# A helical minibinder against an M67 family metallopeptidase

The target is an M67 family metallopeptidase from an unclassified member of the Chloroflexota, and its sequence here may cover just one domain.

Target sequence: MNFFIKRAALANIEQLAREGFPYEICGFLGGSVLGQAIELKPTRNISGQPQVEYNIAPEQTLETLLAFEVRGMKLTGVYHSHPRYPARPSQTDIRLADLPGVMYLITSVYENNNGTLDCETRAYRIEKGRAHETKLEVI

The binder is a 94-residue miniprotein.

Starting sequence: MSEFEEEKREEVRELAREQIRLAKEILELLESGKGKKEEYEELLERFEEVEEELEEKAEDESIEFTTKIVRQILEQYKVDPKLRRDLDEKEKKQ

The predicted pose of the binder on its target:
Amino acid sequence: MNFFIKRAALANIEQLAREGFPYEICGFLGGSVLGQAIELKPTRNISGQPQVEYNIAPEQTLETLLAFEVRGMKLTGVYHSHPRYPARPSQTDIRLADLPGVMYLITSVYENNNGTLDCETRAYRIEKGRAHETKLEVI
Amino acid sequence: MSEFEEEKREEVRELAREQIRLAKEILELLESGKGKKEEYEELLERFEEVEEELEEKAEDESIEFTTKIVRQILEQYKVDPKLRRDLDEKEKKQ
């Protein structure tokens, strides 16, 4: 069961993650079918500790869901970044990841030796307090 | 695809949009602190009616996912009166 992401969408996530360093960025993914991401809806991280967690206002989630529904699109995923942390969900991420049926993408951002920022993005299905990595396929 | 089938699909999509709009209204009422109990109860009743109609008419798993997401948001973000009372009592003790 792979998750498919448009090359431009993945590049945009990773660019936003670099631009937001050292803070976690977050947002939503949309596609025409479940299991697909062809566009982003970036959101404000309203966490009080944005270097180590993310939080999206529920109003923003409902606004995004409506905007996608109006266009015949589906909310297919949530993305956020991990500045200086691996692309694996934390216990907090797992607890907060209770939107049913969506994919969670995590982009780690690391400083490399020449001062630029490298990214790695992985996808997870999170259900019943457990996370399972899903293969991320670029289309 | 027949005009009849297209009209039915548009009806279901409109119900899905209405479900989301009602959820937004409920959340705004709760966060404002200005809503009357009767207003909340009317919105919740209308929301439940829309959900029932969606369950009867929707044949697409994506509408079911939309409904689950909306319900989860409302449950987390203070639609449960029992959870609100528990939080209020906890604050009074502190």

The site centres on a target helix, from P58 to V70, that displays leucines L62, L65 and L66 among acidic residues. Beside it lie the target's strand residues K74 and L75, loop residue L34, and a loop from D98 to V102. The binder's helix 1 lies along the target helix, while its helix 3 reaches both that helix and the loops.

All structures and outcomes here are computed from models of the interface, with nothing measured. Each candidate carries one or two replacements and is compared with the baseline, the best design up to that point. Replacements always refer to binder positions.

## The edges of the contact surface

The first candidate, R13Y, ranks lower than the starting design. Arginine at this helix 1 position only grazes the target's E69, and tyrosine does no more, although the binder's T66 gains a hydrogen bond to that glutamate. Losing a positive charge near an acidic residue may be the cost, but the contacts alone do not explain the drop.

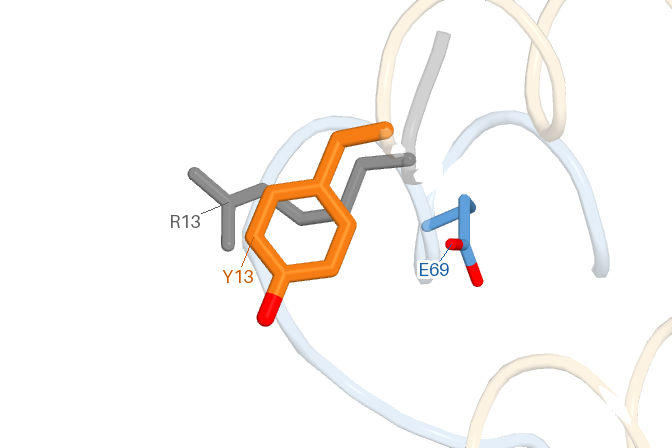
R13Y beside the target's E69, with the old side chain in gray, the new one in orange and target residues in blue. Dashes in these pictures mark polar contacts in a single prediction; some don't hold up in repeat predictions, and the text doesn't count them.

Pairing L27I in helix 1 with Y77V in helix 3 also lowers the ranking. The binder's L27 rests against the target's P58, E59 and L62, whereas isoleucine keeps only E59. Valine at 77 still meets the target's P58, as tyrosine does. Elsewhere, the binder's I20 loses the target's E69, and its T66 loses the target's L65. Thinner packing is a plausible cause, though it cannot be assigned to either replacement.

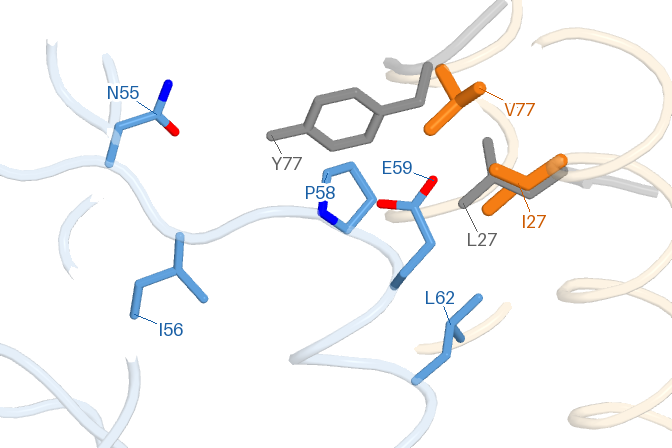
L27I and Y77V with the target's N55, I56, P58, E59 and L62.

D60F, in a binder loop, ranks lower. Neither aspartate nor phenylalanine makes lasting contact with the target, so the interface offers no direct explanation. Aspartate often helps to organize turns and the starts of helices, and an exposed aromatic ring may serve that purpose less well.

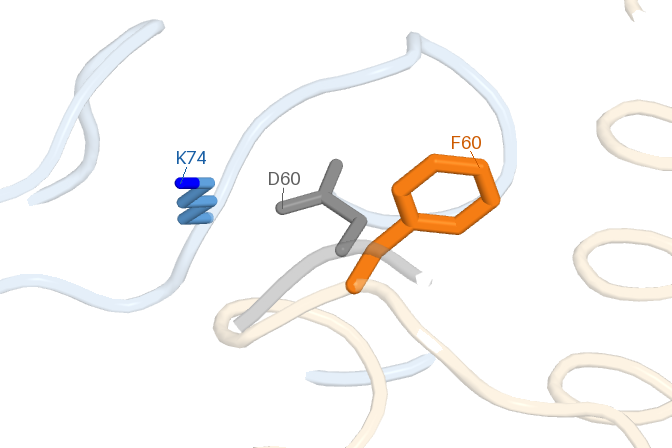
D60F with the target's K74.

## The hydrophobic centre and the adjoining loops

A candidate combining I69R and Q72E, both in helix 3, ranks far lower. In the baseline, the binder's I69 sits between the target's L65 and P100, and its Q72 lies against the target's D98 and P100. After the replacements, the binder cannot be placed reliably on the target. Arginine brings a charge to a nonpolar patch, and glutamate brings an acid close to another acid, so either could be responsible.

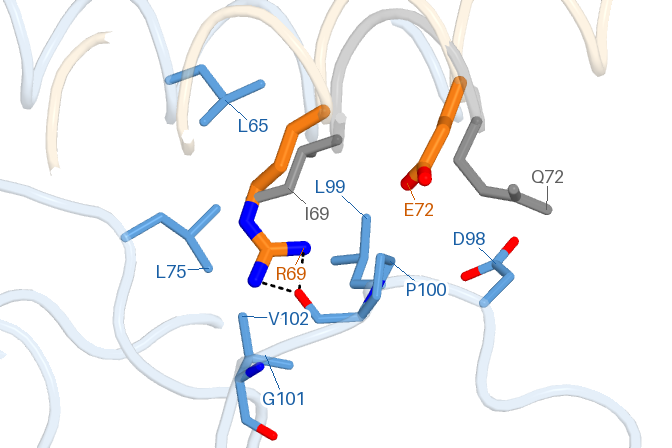
I69R and Q72E with the target's L65, L75 and loop residues D98 to V102.

A23T together with Q72L falls far below the baseline too. Threonine at 23, in helix 1, keeps alanine's contact with the target's L62. Leucine at 72 keeps the target's P100 but lets go of D98, and the binder's T66 parts from the target's L65. Leucine may be a poor neighbour for aspartate, or the branched threonine may crowd a space suited to alanine; this pair cannot distinguish the two.

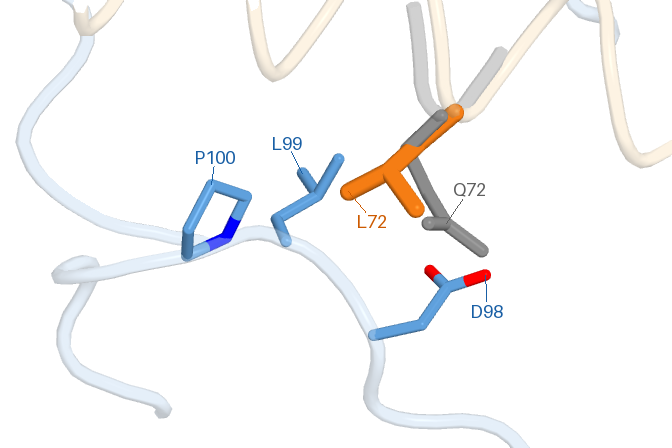
Q72L with the target's D98, L99 and P100.

On its own, I20E ranks far lower. The binder's I20, in helix 1, nestles against the target's L65, L66 and E69, and with glutamate there the prediction settles on no dependable arrangement. The likely reason is that a carboxylate must give up water to lie against leucines, while also being repelled by the target's E69.

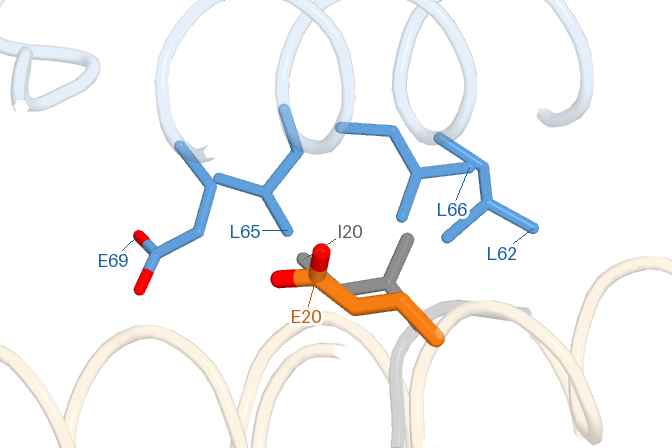
I20E with the target's L62, L65, L66 and E69.

F65H, in helix 3, ranks higher and becomes the baseline. Phenylalanine lies against the target's L34 and G101. Histidine preserves that packing and adds a hydrogen bond to the backbone of the target's L75. Its flat ring can occupy a similar space while offering nitrogens that phenylalanine lacks, which probably accounts for the gain.

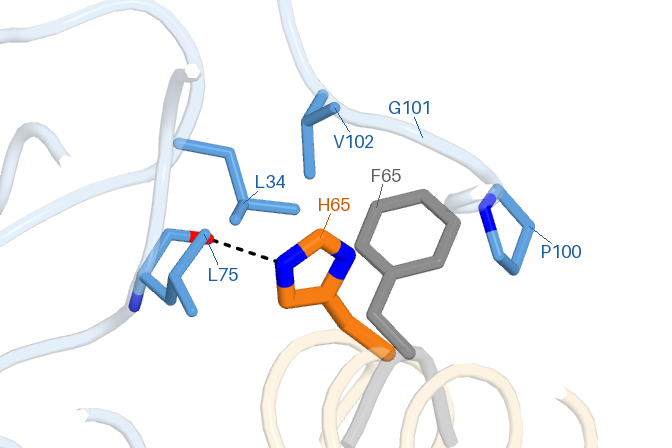
F65H with the target's L34, L75, P100, G101 and V102.

## Along the flanks of the target helix

R21E, in helix 1, leaves the ranking about where it is, so the baseline stays. Both arginine and glutamate lean on the target's L66. That a charge reversal passes without effect suggests the contact comes from the carbon stem of the side chain, with the charged tip free to face water.

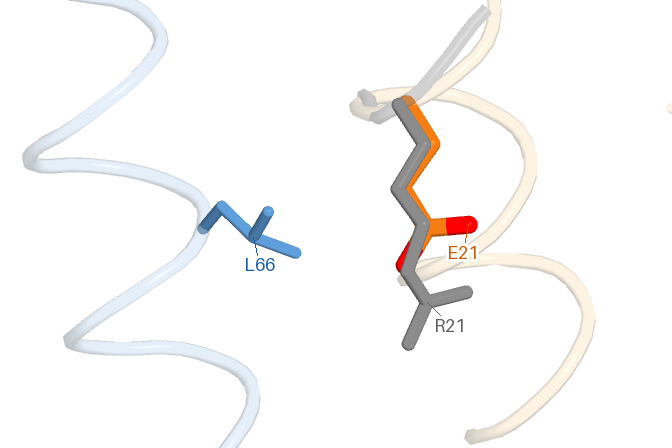
R21E beside the target's L66.

With R17M and Q76H, the candidate ranks level with the baseline and is not kept. Methionine in helix 1 covers the target's L66, E69 and V70 just as arginine does, and histidine in helix 3 takes over glutamine's hydrogen bond to the target's D98. Each seems to preserve the useful feature of the original: a long, flexible chain at 17 and a hydrogen-bonding group at 76.

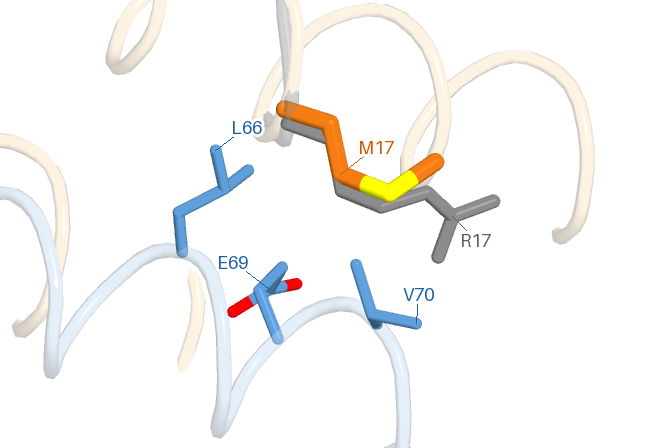
R17M with the target's L66, E69 and V70.

E6R and L27V, both in helix 1, together rank higher, and both are carried forward. Position 6 has no stable contact with the target as either glutamate or arginine. In this baseline, the binder's L27 touches the target's P58 and L62, while the smaller valine touches only L62. These contacts do not explain the improvement. Valine might fit more comfortably, or arginine might ease the binder's negative charge near an acidic site, but neither replacement is tested alone.

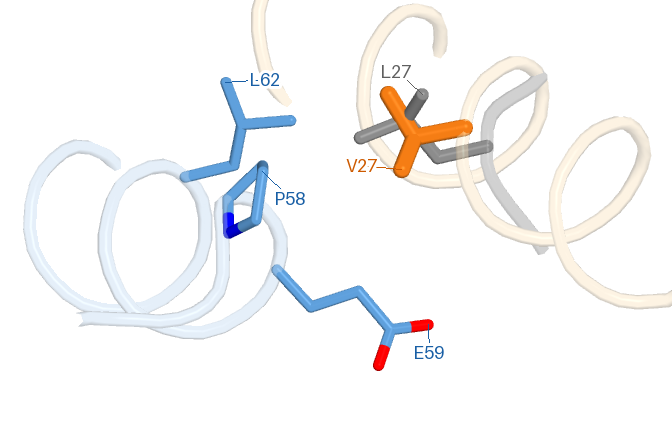
L27V with the target's P58, E59 and L62.

The helix 1 pair A16T and E28R makes no real difference to the ranking, and the baseline is unchanged. Threonine meets the target's E69 as alanine does. The binder's E28 lies near the like-charged E59 of the target, and arginine removes that pairing without forming a lasting contact of its own. Any repulsion relieved may be small, since water screens exposed charges.

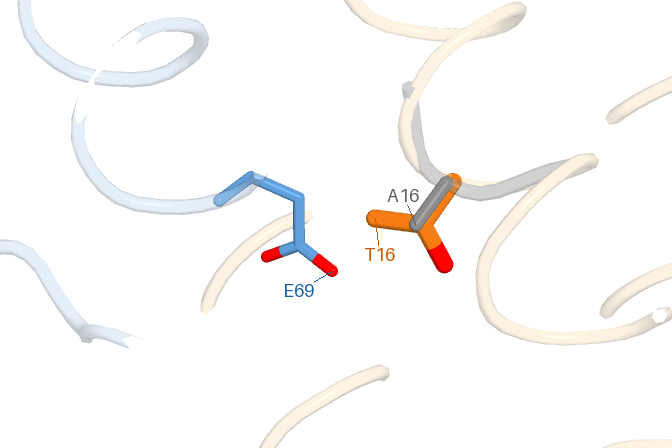
A16T beside the target's E69.

R13K ranks about the same and is set aside. Lysine, like arginine, only brushes the target's E69. Taken with the lower ranking of tyrosine here, this is consistent with a mild preference for a flexible, positive side chain, even without a close salt bridge.

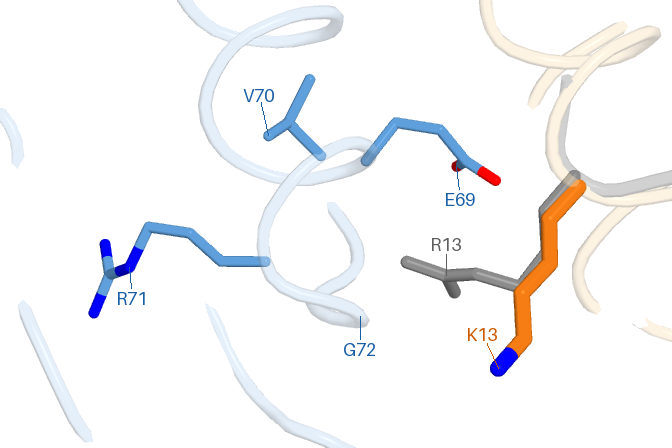
R13K with the target's E69, V70, R71 and G72.

Combining K24L in helix 1 with S62R in helix 3 gives a near tie, so neither is adopted. The binder's K24 rests on the target's L62 and, in this baseline, forms a salt bridge with the target's E63. Leucine trades that bridge for packing across the target's E59, L62 and E63, and the binder's E28 now sits near that same acidic E63. Arginine at 62 keeps serine's contact with the target's K74 but brings two positive charges together. Broader packing and poorer charge pairing may offset each other.

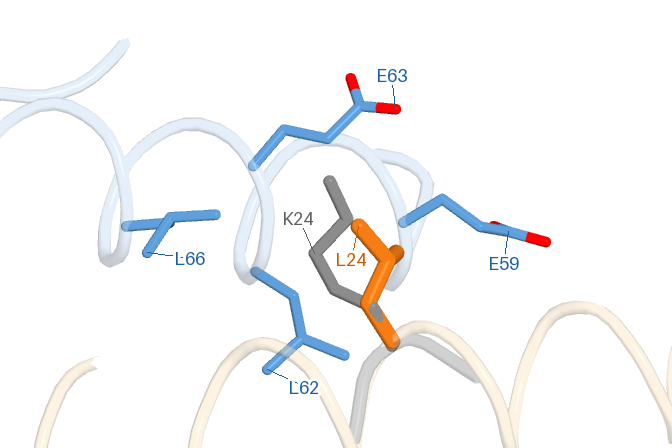
K24L with the target's E59, L62, E63 and L66.

## Around the target's L62 and L65

I73V, in helix 3, ranks alongside the baseline without displacing it. Isoleucine lies against the target's T61 and L62, and valine holds both while also touching the target's P58. The two are branched and nonpolar, and the spot appears to accommodate the loss of one carbon.

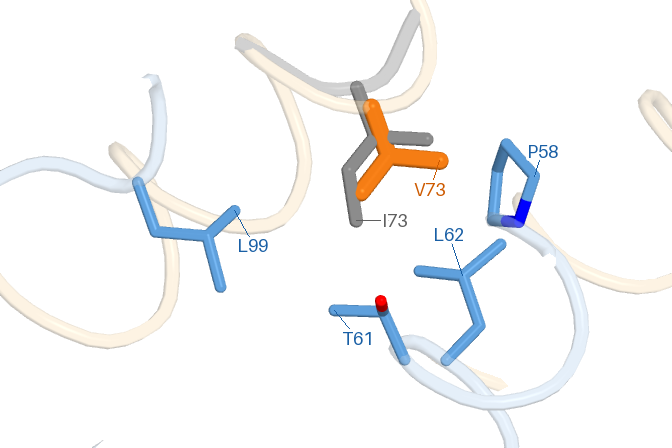
I73V with the target's P58, T61, L62 and L99.

The candidate carrying R13Y and I73Y ranks far lower. The binder's light touch on the target's E69 from position 13, and its packing against the target's T61 and L62 from position 73, give way to a complex too uncertain to interpret. A bulky tyrosine may not fit where isoleucine and valine do. However, R13Y alone also ranks lower, on an earlier baseline, so I73Y cannot be given all the blame.

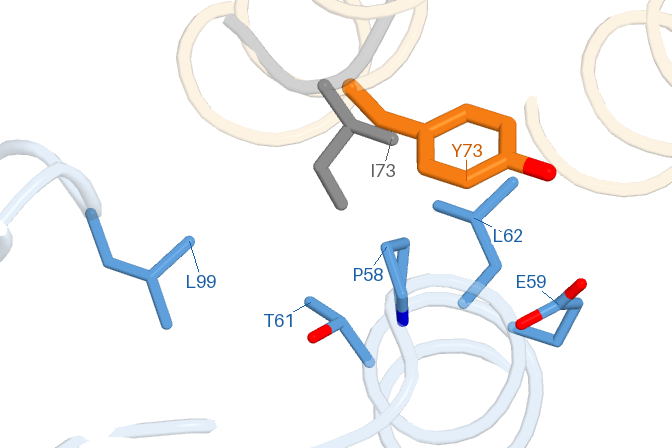
I73Y with the target's P58, E59, T61, L62 and L99.

For E31N in helix 1 with V70I in helix 3, the ranking holds steady and the baseline remains. Asparagine turns a like-charge encounter with the target's E59 into a hydrogen bond. At binder position 70, isoleucine skims the target's L62 and L65 as lightly as valine does. Meanwhile the binder's V27 gains the target's E59, but its I20 loses the target's L62 and its T66 loses the target's L65. Better polar contacts may be balanced by looser central packing.

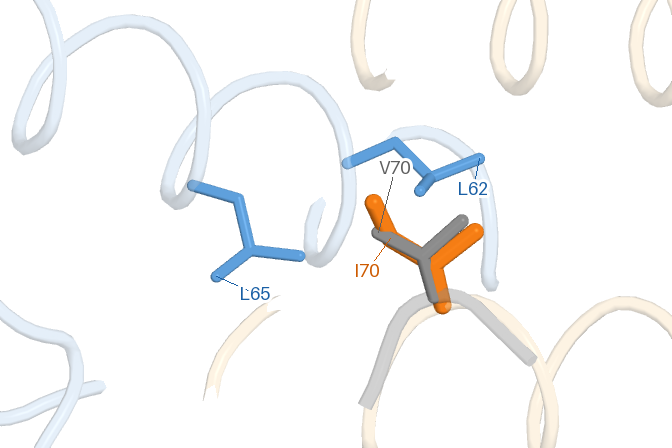
The binder's V70I with the target's L62 and L65.

## Helix 1 against the leucines and glutamates

Tested alone, E28R ranks about the same and is not retained. Glutamate sits near the target's E59, and the arginine that replaces it only just reaches that residue. Opposite charges look attractive on paper, but no salt bridge forms, which may be why the reversal earns nothing.

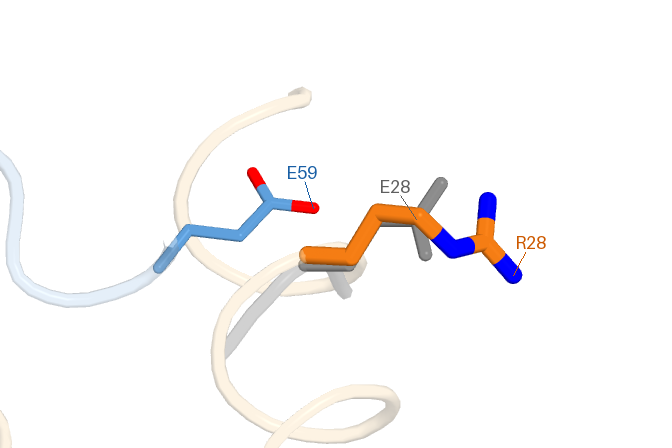
E28R beside the target's E59.

R21A with K24Q likewise neither raises nor lowers the ranking appreciably, and the baseline stands. Alanine no longer reaches the target's L66. Glutamine keeps lysine's packing on the target's L62 but gives up the salt bridge to the target's E63. Both lost contacts appear dispensable, at least in this combination.

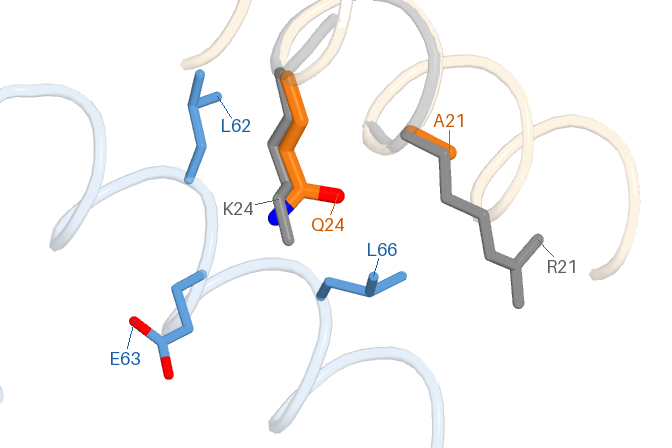
K24Q and R21A with the target's L62, E63 and L66.

I20N paired with R21K ranks far lower. In this baseline the binder's I20 spans the target's L62, L65, L66 and E69, and asparagine exchanges all that packing for a hydrogen bond to the target's E69. Lysine at 21 loses arginine's contact with the target's L66. The binder's A16 also pulls away from the target's E69, and its R17 from the target's E69 and V70. Because other replacements at 21 are tolerated and I20E alone ranks far lower, the loss of isoleucine is the likelier cause, though this pair does not isolate it.

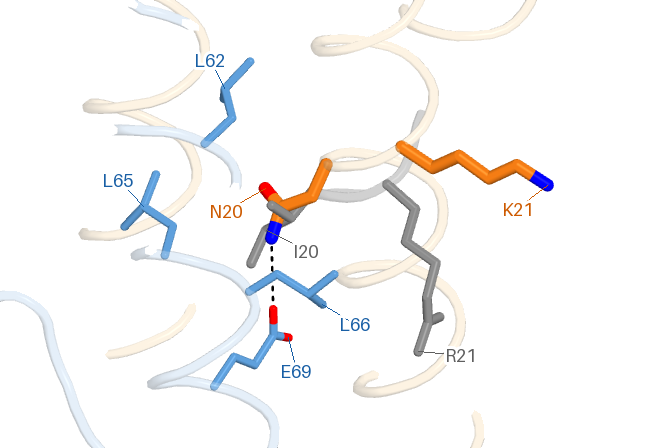
I20N and R21K with the target's L62, L65, L66 and E69.

## The whole interface

The best design carries E6R, L27V and F65H. It ranks far higher than the starting design, and its interface is predicted with confidence, though whether it binds in reality is unknown.

Final sequence: MSEFEREKREEVRELAREQIRLAKEIVELLESGKGKKEEYEELLERFEEVEEELEEKAEDESIEHTTKIVRQILEQYKVDPKLRRDLDEKEKKQ

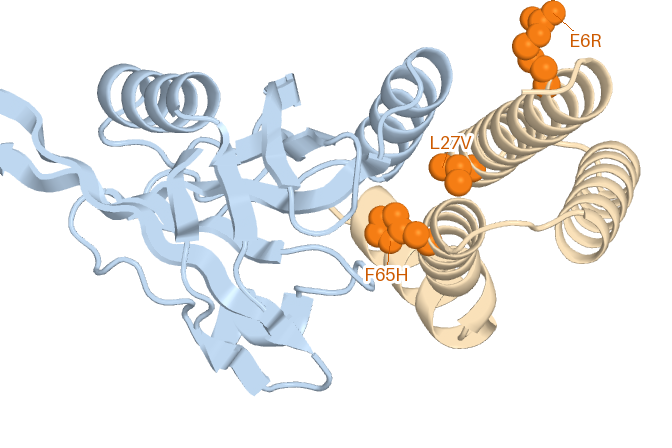
The final complex, with the target in pale blue, the binder in pale orange and side chains that differ from the start as orange spheres.

The predictions favor a nonpolar centre covering the target's L62, L65 and L66. The clearest requirement is a hydrophobic side chain at binder position 20, where isoleucine serves. Less directly, they support isoleucine at binder position 69, between the target's L65 and P100, and isoleucine or valine at 73, against the target's T61 and L62. Alanine at binder position 23 and valine at 27 also cover the target's L62, although their individual contributions are unresolved.

Beside this centre, the predictions favor polar groups with a partner in reach. Histidine at binder position 65 combines ring packing with a hydrogen bond to the target's L75 backbone. Near the target's D98, the binder does well to keep glutamine at 72, and either glutamine or histidine appears to serve at 76. Binder positions 21, 24, 28 and 31 are more permissive, and removing like-charge pairs at this rim brings no evident gain.

The predictions argue against charged or small polar residues at binder position 20, tyrosine at 13 and phenylalanine in place of the loop's D60. Combined replacements also advise caution with a charge at binder position 69, a large ring at 73, and an acid or leucine at 72. Above all, they favor adding a hydrogen bond where the existing hydrophobic packing can be kept.